# Fitting an antibody Fv to a helical face of an Asticcacaulis toxin

A glutamate sits in the middle of this site on an Asticcacaulis toxin, with a tyrosine beside it and two leucines a helical turn away.

The toxin: MAAYKLSVDARNRLAEIYEYTLLNFGERQADAYYLALHETFERLAHSPLMGRTFRAYRRHDHGQYAIFYTPADGEIVIAQIFHHSENIDARLR

The starting Fv: VH: QVQLVQSGAEVKKPGSSVKVSCKASGYSSDRLYIHWVRQAPGQGLEWIGVIRSFIEYTAYNQKFKGRATITADKSTSTAYMELSSLRSEDTAVYYCARFQSNPERPPTSMDVWGQGTLVTVSS VL: QIQLTQSPSSLSASVGDRVTITCSASSSVTYFYWYQQKPGKAPKAWIYKASNLESGVPSRFSGSGSGTDYTLTISSLQPEDFATYYCQQLQTTPYTFGGGTKVEIK

A model of the two together, with the target as the first chain:
């Protein structure tokens, strides 16, 4: 079974996304979006080459967010999540 | 309507630990989203940390990192805040707080507060 | 982390006076809130998202501002407005509070 892990940065961003969605759209929408992001992480774990290459990462877009991940032996690591409006080149490490 | 009920006042010696509980009631929910805030006598509000049990997330004010631990028990709808290595300046009222759950609209603000738990640290 | 500086730390004013409390953030925030606290009580949510009054808050209260500078205004101070007012940001953790402004009635 393919697996994924979230980096500290990715966990913090996911919590920020959840908070944003909660404050603007309510708990039902925030829960649904959070679960949909995890479904996307699962799909990336099953098909690690789905995302396009970007530096040492692969990138996959989910709505207005770019998900950056790296493959690892038997799993992927979700390294960062940025909103499309952010300066990704400057902030991705 | 959600209500938060906290554990009772505690008197502690320096160097010990305290664990304050915060039980949510008024509806059944395993999605604890609880902030912890304290207020020393005559002082302002100070944010300690937050737990969001549904997304398995905690965050802490760096001032308390290493001393504060926030946990939740979804089966009892109870959040806990433990503060270790207590000092006299930790004497404060400790509050838990959250956003009201409303199925008809997004929450407005953090408008549900526990009654507060006085923790007194003295030798 | 984002620091919030409230001004003034305390004030005394007469019933009917216009009262203005400011809160300055060390960096730009969007999620900005005000609380009222009376002695011996937990804080009450008062103004959400900078300018929206919570249910039951009298219309003499208003909030304004954006970015780093926020203001709470009481257009005509009433005796029941004696309290301490706190600002808070929910932009990033730690979700810091301002130092508070104690409003006393002359």

Every structure and outcome here is a computed prediction, not a measurement. Antibody residues carry HC (heavy chain) or LC (light chain) and are numbered sequentially along each chain; unprefixed residues, like that glutamate, Glu19, are the toxin's.

## Around Glu19

The first variant is HC R52M + F99Y. HC Arg52 starts in a salt bridge with Glu19, and HC Phe99 rests against Leu23. With both mutations, the complex is predicted to be far more stable, and this becomes the current lead. HC Tyr99 hydrogen-bonds to Glu19 and covers Leu22 and Leu23, while HC Met52 only grazes the helix. Tyrosine plausibly suits this mixed polar and greasy patch, though either mutation could be responsible.

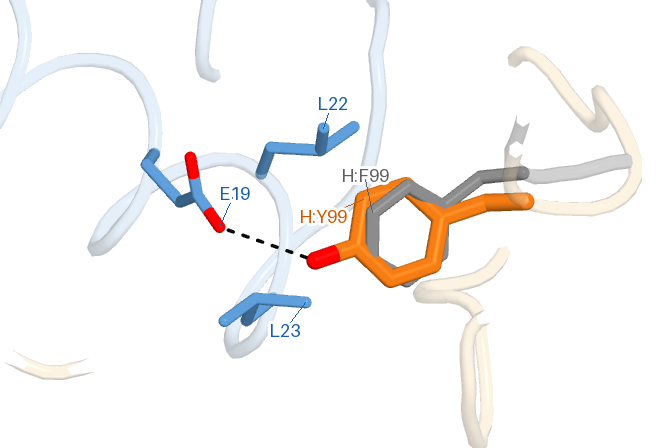
HC F99Y, old side chain gray and new orange, with toxin Glu19, Leu22 and Leu23 in blue. Throughout, dashed lines are the polar contacts of just the one model drawn; the text goes by what most predictions agree on, which may be fewer bonds.

## The heavy-chain loops along the helix

In HC Y57W + P106G, the original tyrosine touches Arg11, Asn12 and Ala15, and the proline lies along Leu23 to Gly26. Against the current lead, the pair lowers predicted affinity. HC Trp57 keeps a hydrogen bond to Asn12 but leaves Arg11, and HC Gly106 hardly reaches the toxin. Glycine may cost the loop both surface and stiffness.

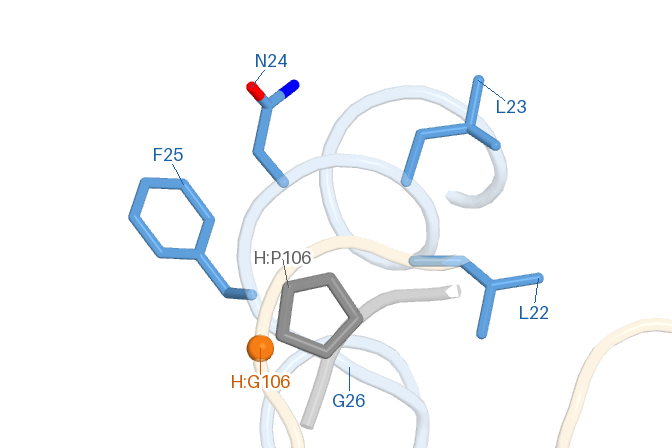
HC P106G beside toxin Leu22 through Gly26.

HC P106S + P107Y replaces that proline and its neighbor, which contacts Leu22 and Leu23. Once both are changed, the modelled interaction is undermined. HC Tyr107 reaches Leu22 and hydrogen-bonds to Glu27, but HC Ser106 finds no lasting partner. Both variants lacking HC Pro106 suffer, suggesting that its ring fits the helix end.

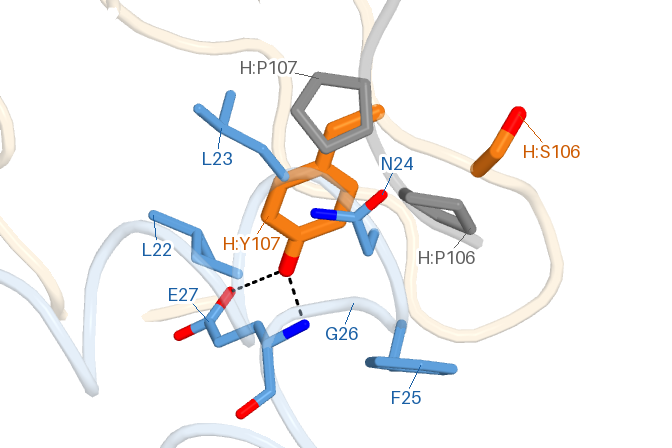
HC P106S + P107Y with toxin Leu22 through Glu27.

HC Y33I + R105G changes a tyrosine that bonds to Glu19 and touches Leu22, and an arginine that skims Gly26. Predicted affinity is compromised. Neither replacement makes more than glancing contact; isoleucine may be too short to reach the helix.

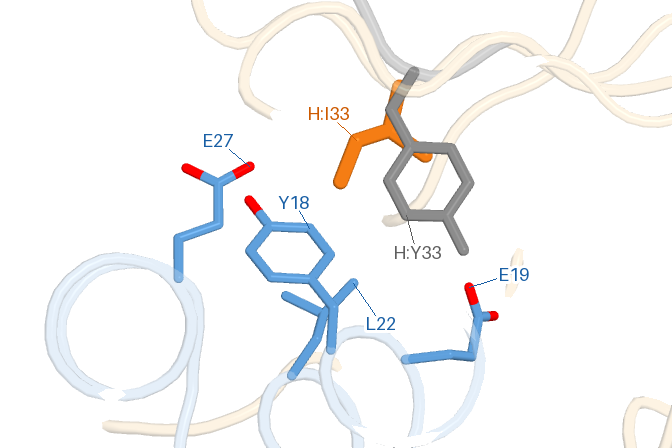
HC Y33I facing toxin Tyr18, Glu19 and Leu22.

Next is HC I55L + LC T92I. HC Ile55 sits among Ala15, Tyr18 and Tyr34, its backbone bonded to Tyr34, while LC Thr92 touches Glu16. With these mutations, the complex should be less stable. LC Ile92 still meets Glu16, but HC Leu55 trades Ala15 for Leu35 and loses the backbone bond, so the branching of this side chain may matter.

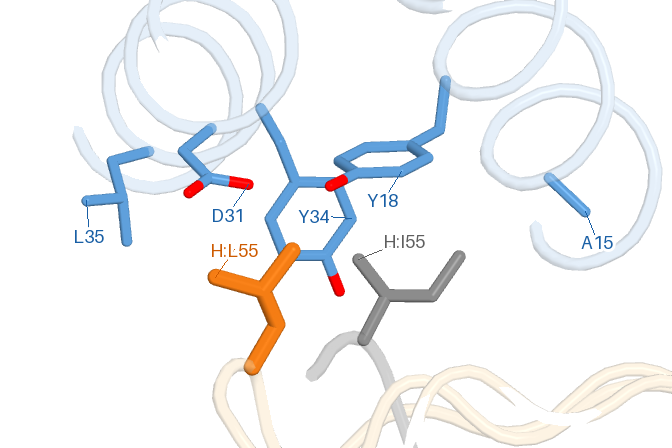
HC I55L among toxin Ala15, Tyr18, Tyr34 and Leu35.

HC M52I + I55L changes the same isoleucine along with the methionine lying loosely over Ala15, Tyr18 and Glu19. Relative to the current lead, computed affinity falls. HC Ile52 meets Tyr18 and HC Leu55 keeps the backbone bond this time, but again lacks Ala15; HC Tyr57 also lets go of Asn12. Leucine is the common suspect, although it is never tested alone.

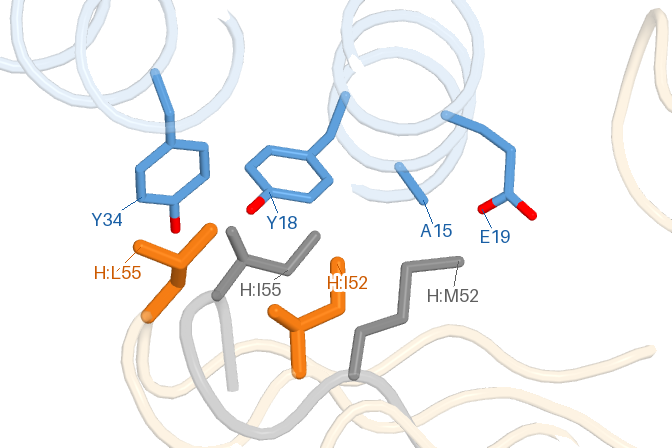
HC M52I + I55L near toxin Ala15, Tyr18, Glu19 and Tyr34.

## CDR-H3 and CDR-L3

In HC P103Y + P107I, the first proline brushes Glu27 and Arg28, and the second lies on Leu22 and Leu23. After the swap, the predicted interaction is roughly preserved, and the current lead stays. Both new residues pack there and form backbone hydrogen bonds, while HC Tyr99 shifts its bond from Glu19 to Glu27 and leaves Leu23. Gains and losses may cancel.

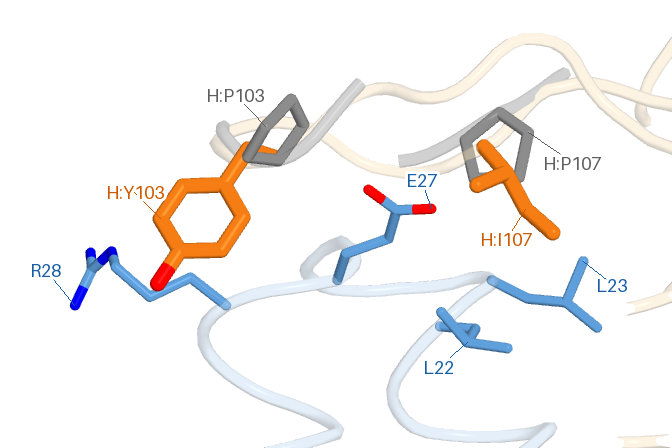
HC P103Y + P107I with toxin Leu22, Leu23, Glu27 and Arg28.

HC E104G + LC Y95R replaces a glutamate with no regular partner and a tyrosine hydrogen-bonded to Glu19. Expected affinity is essentially unaltered, and neither mutation is kept. HC Gly104 stays clear of the toxin, and LC Arg95 forms a salt bridge with Glu19, perhaps only repaying the cost of desolvating its charge.

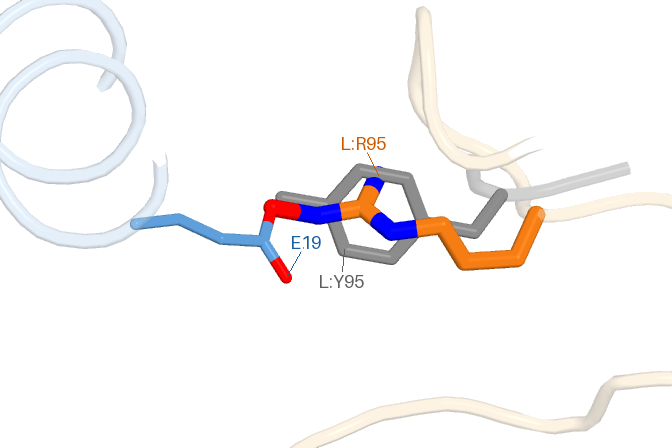
LC Y95R opposite toxin Glu19.

HC Y99I + LC T92N alters the tyrosine spanning Glu19, Leu22 and Leu23, and the threonine against Glu16. The resulting complex is predicted to be much less stable. LC Asn92 adds a hydrogen bond to Glu16, and HC Ile99 still packs but cannot bond to Glu19. That carboxylate also loses its bond to HC Tyr33, though it gains one to HC His35. Aliphatic packing seems a poor substitute for the ring and hydroxyl.

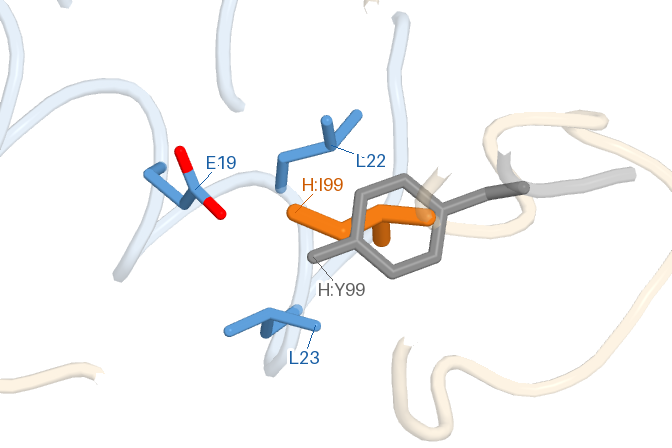
HC Y99I over toxin Glu19, Leu22 and Leu23.

## CDR-H2 and the Ala15 patch

HC I55T + Y57G changes the isoleucine against Tyr18 and Tyr34 and the tyrosine against Arg11 and Asn12, both of which touch Ala15. Compared with the current lead, predicted affinity drops sharply. No reliable binding geometry emerges, so new contacts cannot be read. Losing so much hydrophobic surface is a plausible cause.

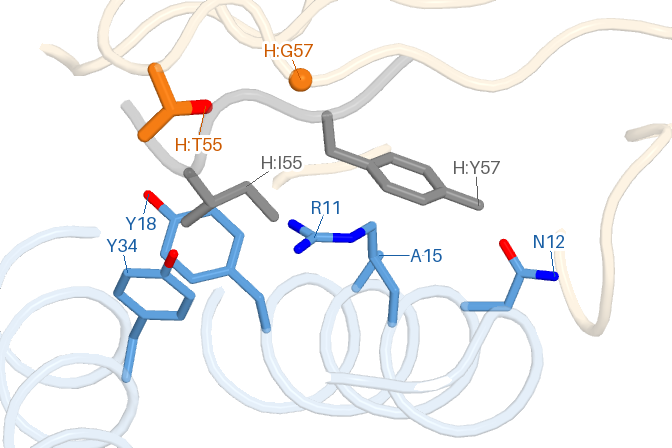
HC I55T + Y57G laid onto the earlier design's pose, with toxin Arg11, Asn12, Ala15, Tyr18 and Tyr34.

HC Y57L + R105S replaces that tyrosine, whose Asn12 contact includes a hydrogen bond, and the arginine near Gly26. Once these are made, the modelled interaction is strengthened, and this becomes the current lead. HC Leu57 lies against Arg11, Leu14 and Ala15, and HC Tyr33 and HC Met52 gain packing on the helix. HC Ser105 remains peripheral, so leucine's hydrophobic fit is the likelier explanation, though the two are not separated.

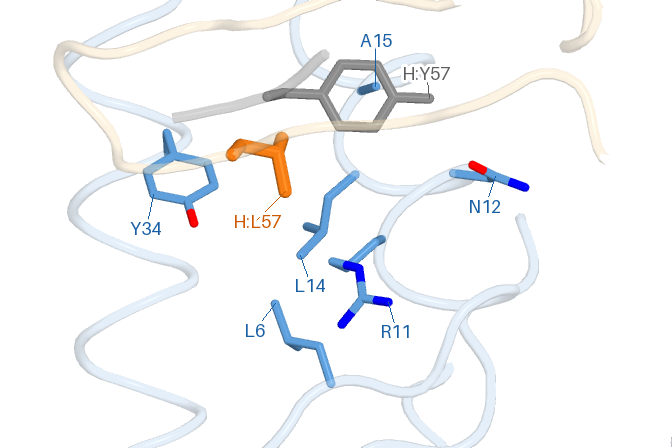
HC Y57L beside toxin Arg11, Asn12, Leu14 and Ala15.

## The polar flanks at Glu16 and Glu27

In HC P103E + LC T93Y, the proline skims Arg28, and the threonine holds Glu16 through backbone and side-chain hydrogen bonds. Computed affinity comes out lower. HC Glu103 makes little contact; LC Tyr93 reaches Ala15 and Glu19 but gives up the side-chain bond to Glu16, which may be worth more.

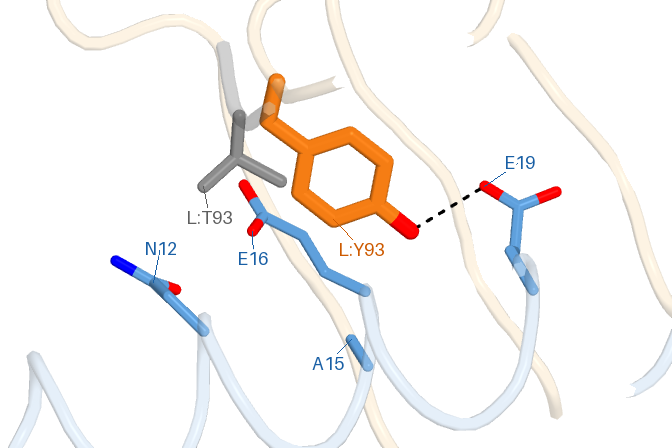
LC T93Y with toxin Ala15, Glu16 and Glu19.

HC Y33M + P103E pairs the same proline mutation with a change to the tyrosine on Tyr18, Glu19 and Leu22. The complex is expected to be about as stable as before, so the current lead stands. HC Met33 keeps Tyr18 and Leu22, and HC Glu103 now pairs with Arg28. Either the tyrosine's bond to Glu19 is dispensable or the salt bridge may offset its loss.

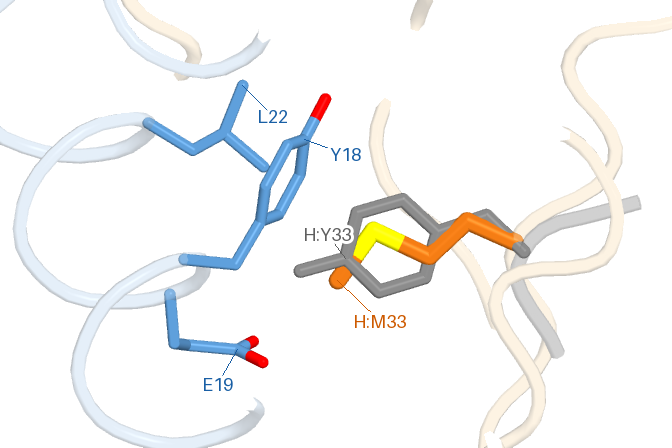
HC Y33M against toxin Tyr18, Glu19 and Leu22.

HC A59H + S101R changes an alanine touching Asn12 and a serine hydrogen-bonded to Glu27. With the current lead as baseline, this greatly lowers predicted affinity. Yet HC His59 bonds to Asn12 and HC Arg101 forms a salt bridge with Glu27, so the contacts do not explain the result.

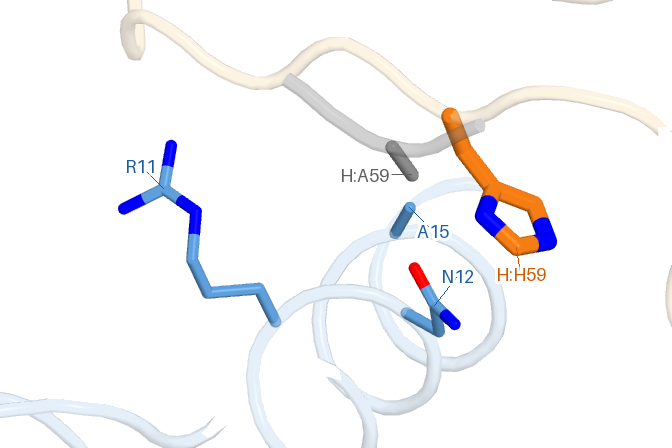
HC A59H near toxin Arg11, Asn12 and Ala15.

LC Q91N + T93K replaces a glutamine that grazes Glu16 and the threonine bonded to it. With both in place, the modelled interaction is severely weakened. Neither new residue holds Glu16, and LC Lys93 turns to a salt bridge with Glu19, while HC Tyr33 and HC Met52 lose packing. Releasing Glu16 again looks costly.

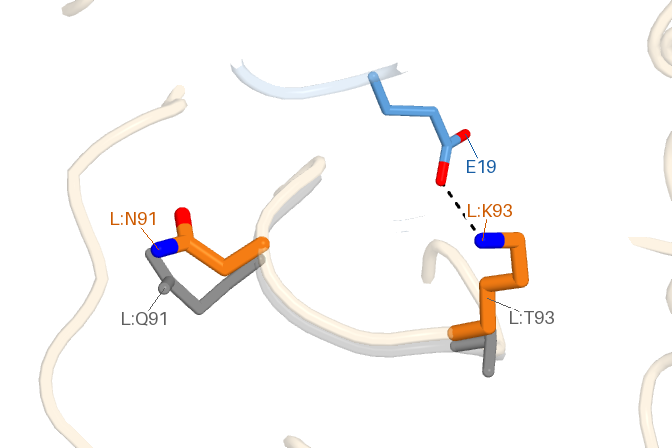
LC Q91N + T93K at toxin Glu19, with the old binder laid onto the new pose.

## The whole interface

The best design carries HC R52M + Y57L + F99Y + R105S. It is predicted to bind far better than the start, with a confidently modelled interface.

Its sequence: VH: QVQLVQSGAEVKKPGSSVKVSCKASGYSSDRLYIHWVRQAPGQGLEWIGVIMSFIELTAYNQKFKGRATITADKSTSTAYMELSSLRSEDTAVYYCARYQSNPESPPTSMDVWGQGTLVTVSS VL: QIQLTQSPSSLSASVGDRVTITCSASSSVTYFYWYQQKPGKAPKAWIYKASNLESGVPSRFSGSGSGTDYTLTISSLQPEDFATYYCQQLQTTPYTFGGGTKVEIK

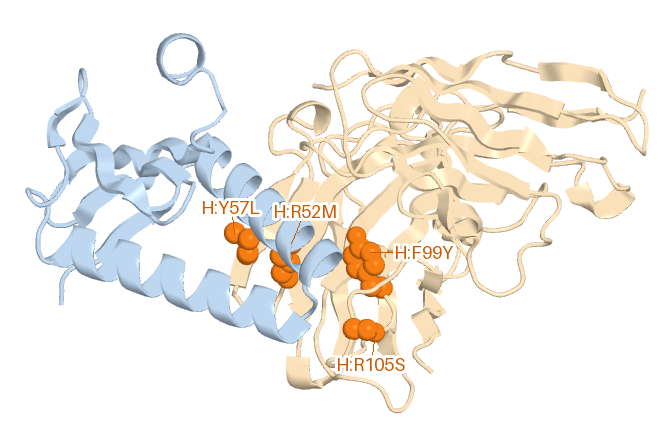
The final complex, toxin pale blue and Fv pale orange, with side chains that differ from the start as orange spheres.

The predictions favor neutral hydrogen-bond donors around Glu19, especially HC Tyr99, whose ring also covers Leu22 and Leu23. They favor well-fitted nonpolar side chains over Leu14, Ala15, Tyr18 and Tyr34, supplied by HC Met52, HC Ile55 and HC Leu57. HC position 33 seems to need the reach of tyrosine or methionine. At the edges, the preference is for rigid HC Pro106 at the helix end and the small hydroxyl side chain of LC Thr93 at Glu16.

Because mutations come in pairs, these assignments remain inferences. The predictions argue against shrinking HC positions 55 and 57 together, enlarging HC positions 59 and 101 together, or giving up a snug contact for a salt bridge, since no variant that adds one improves predicted binding.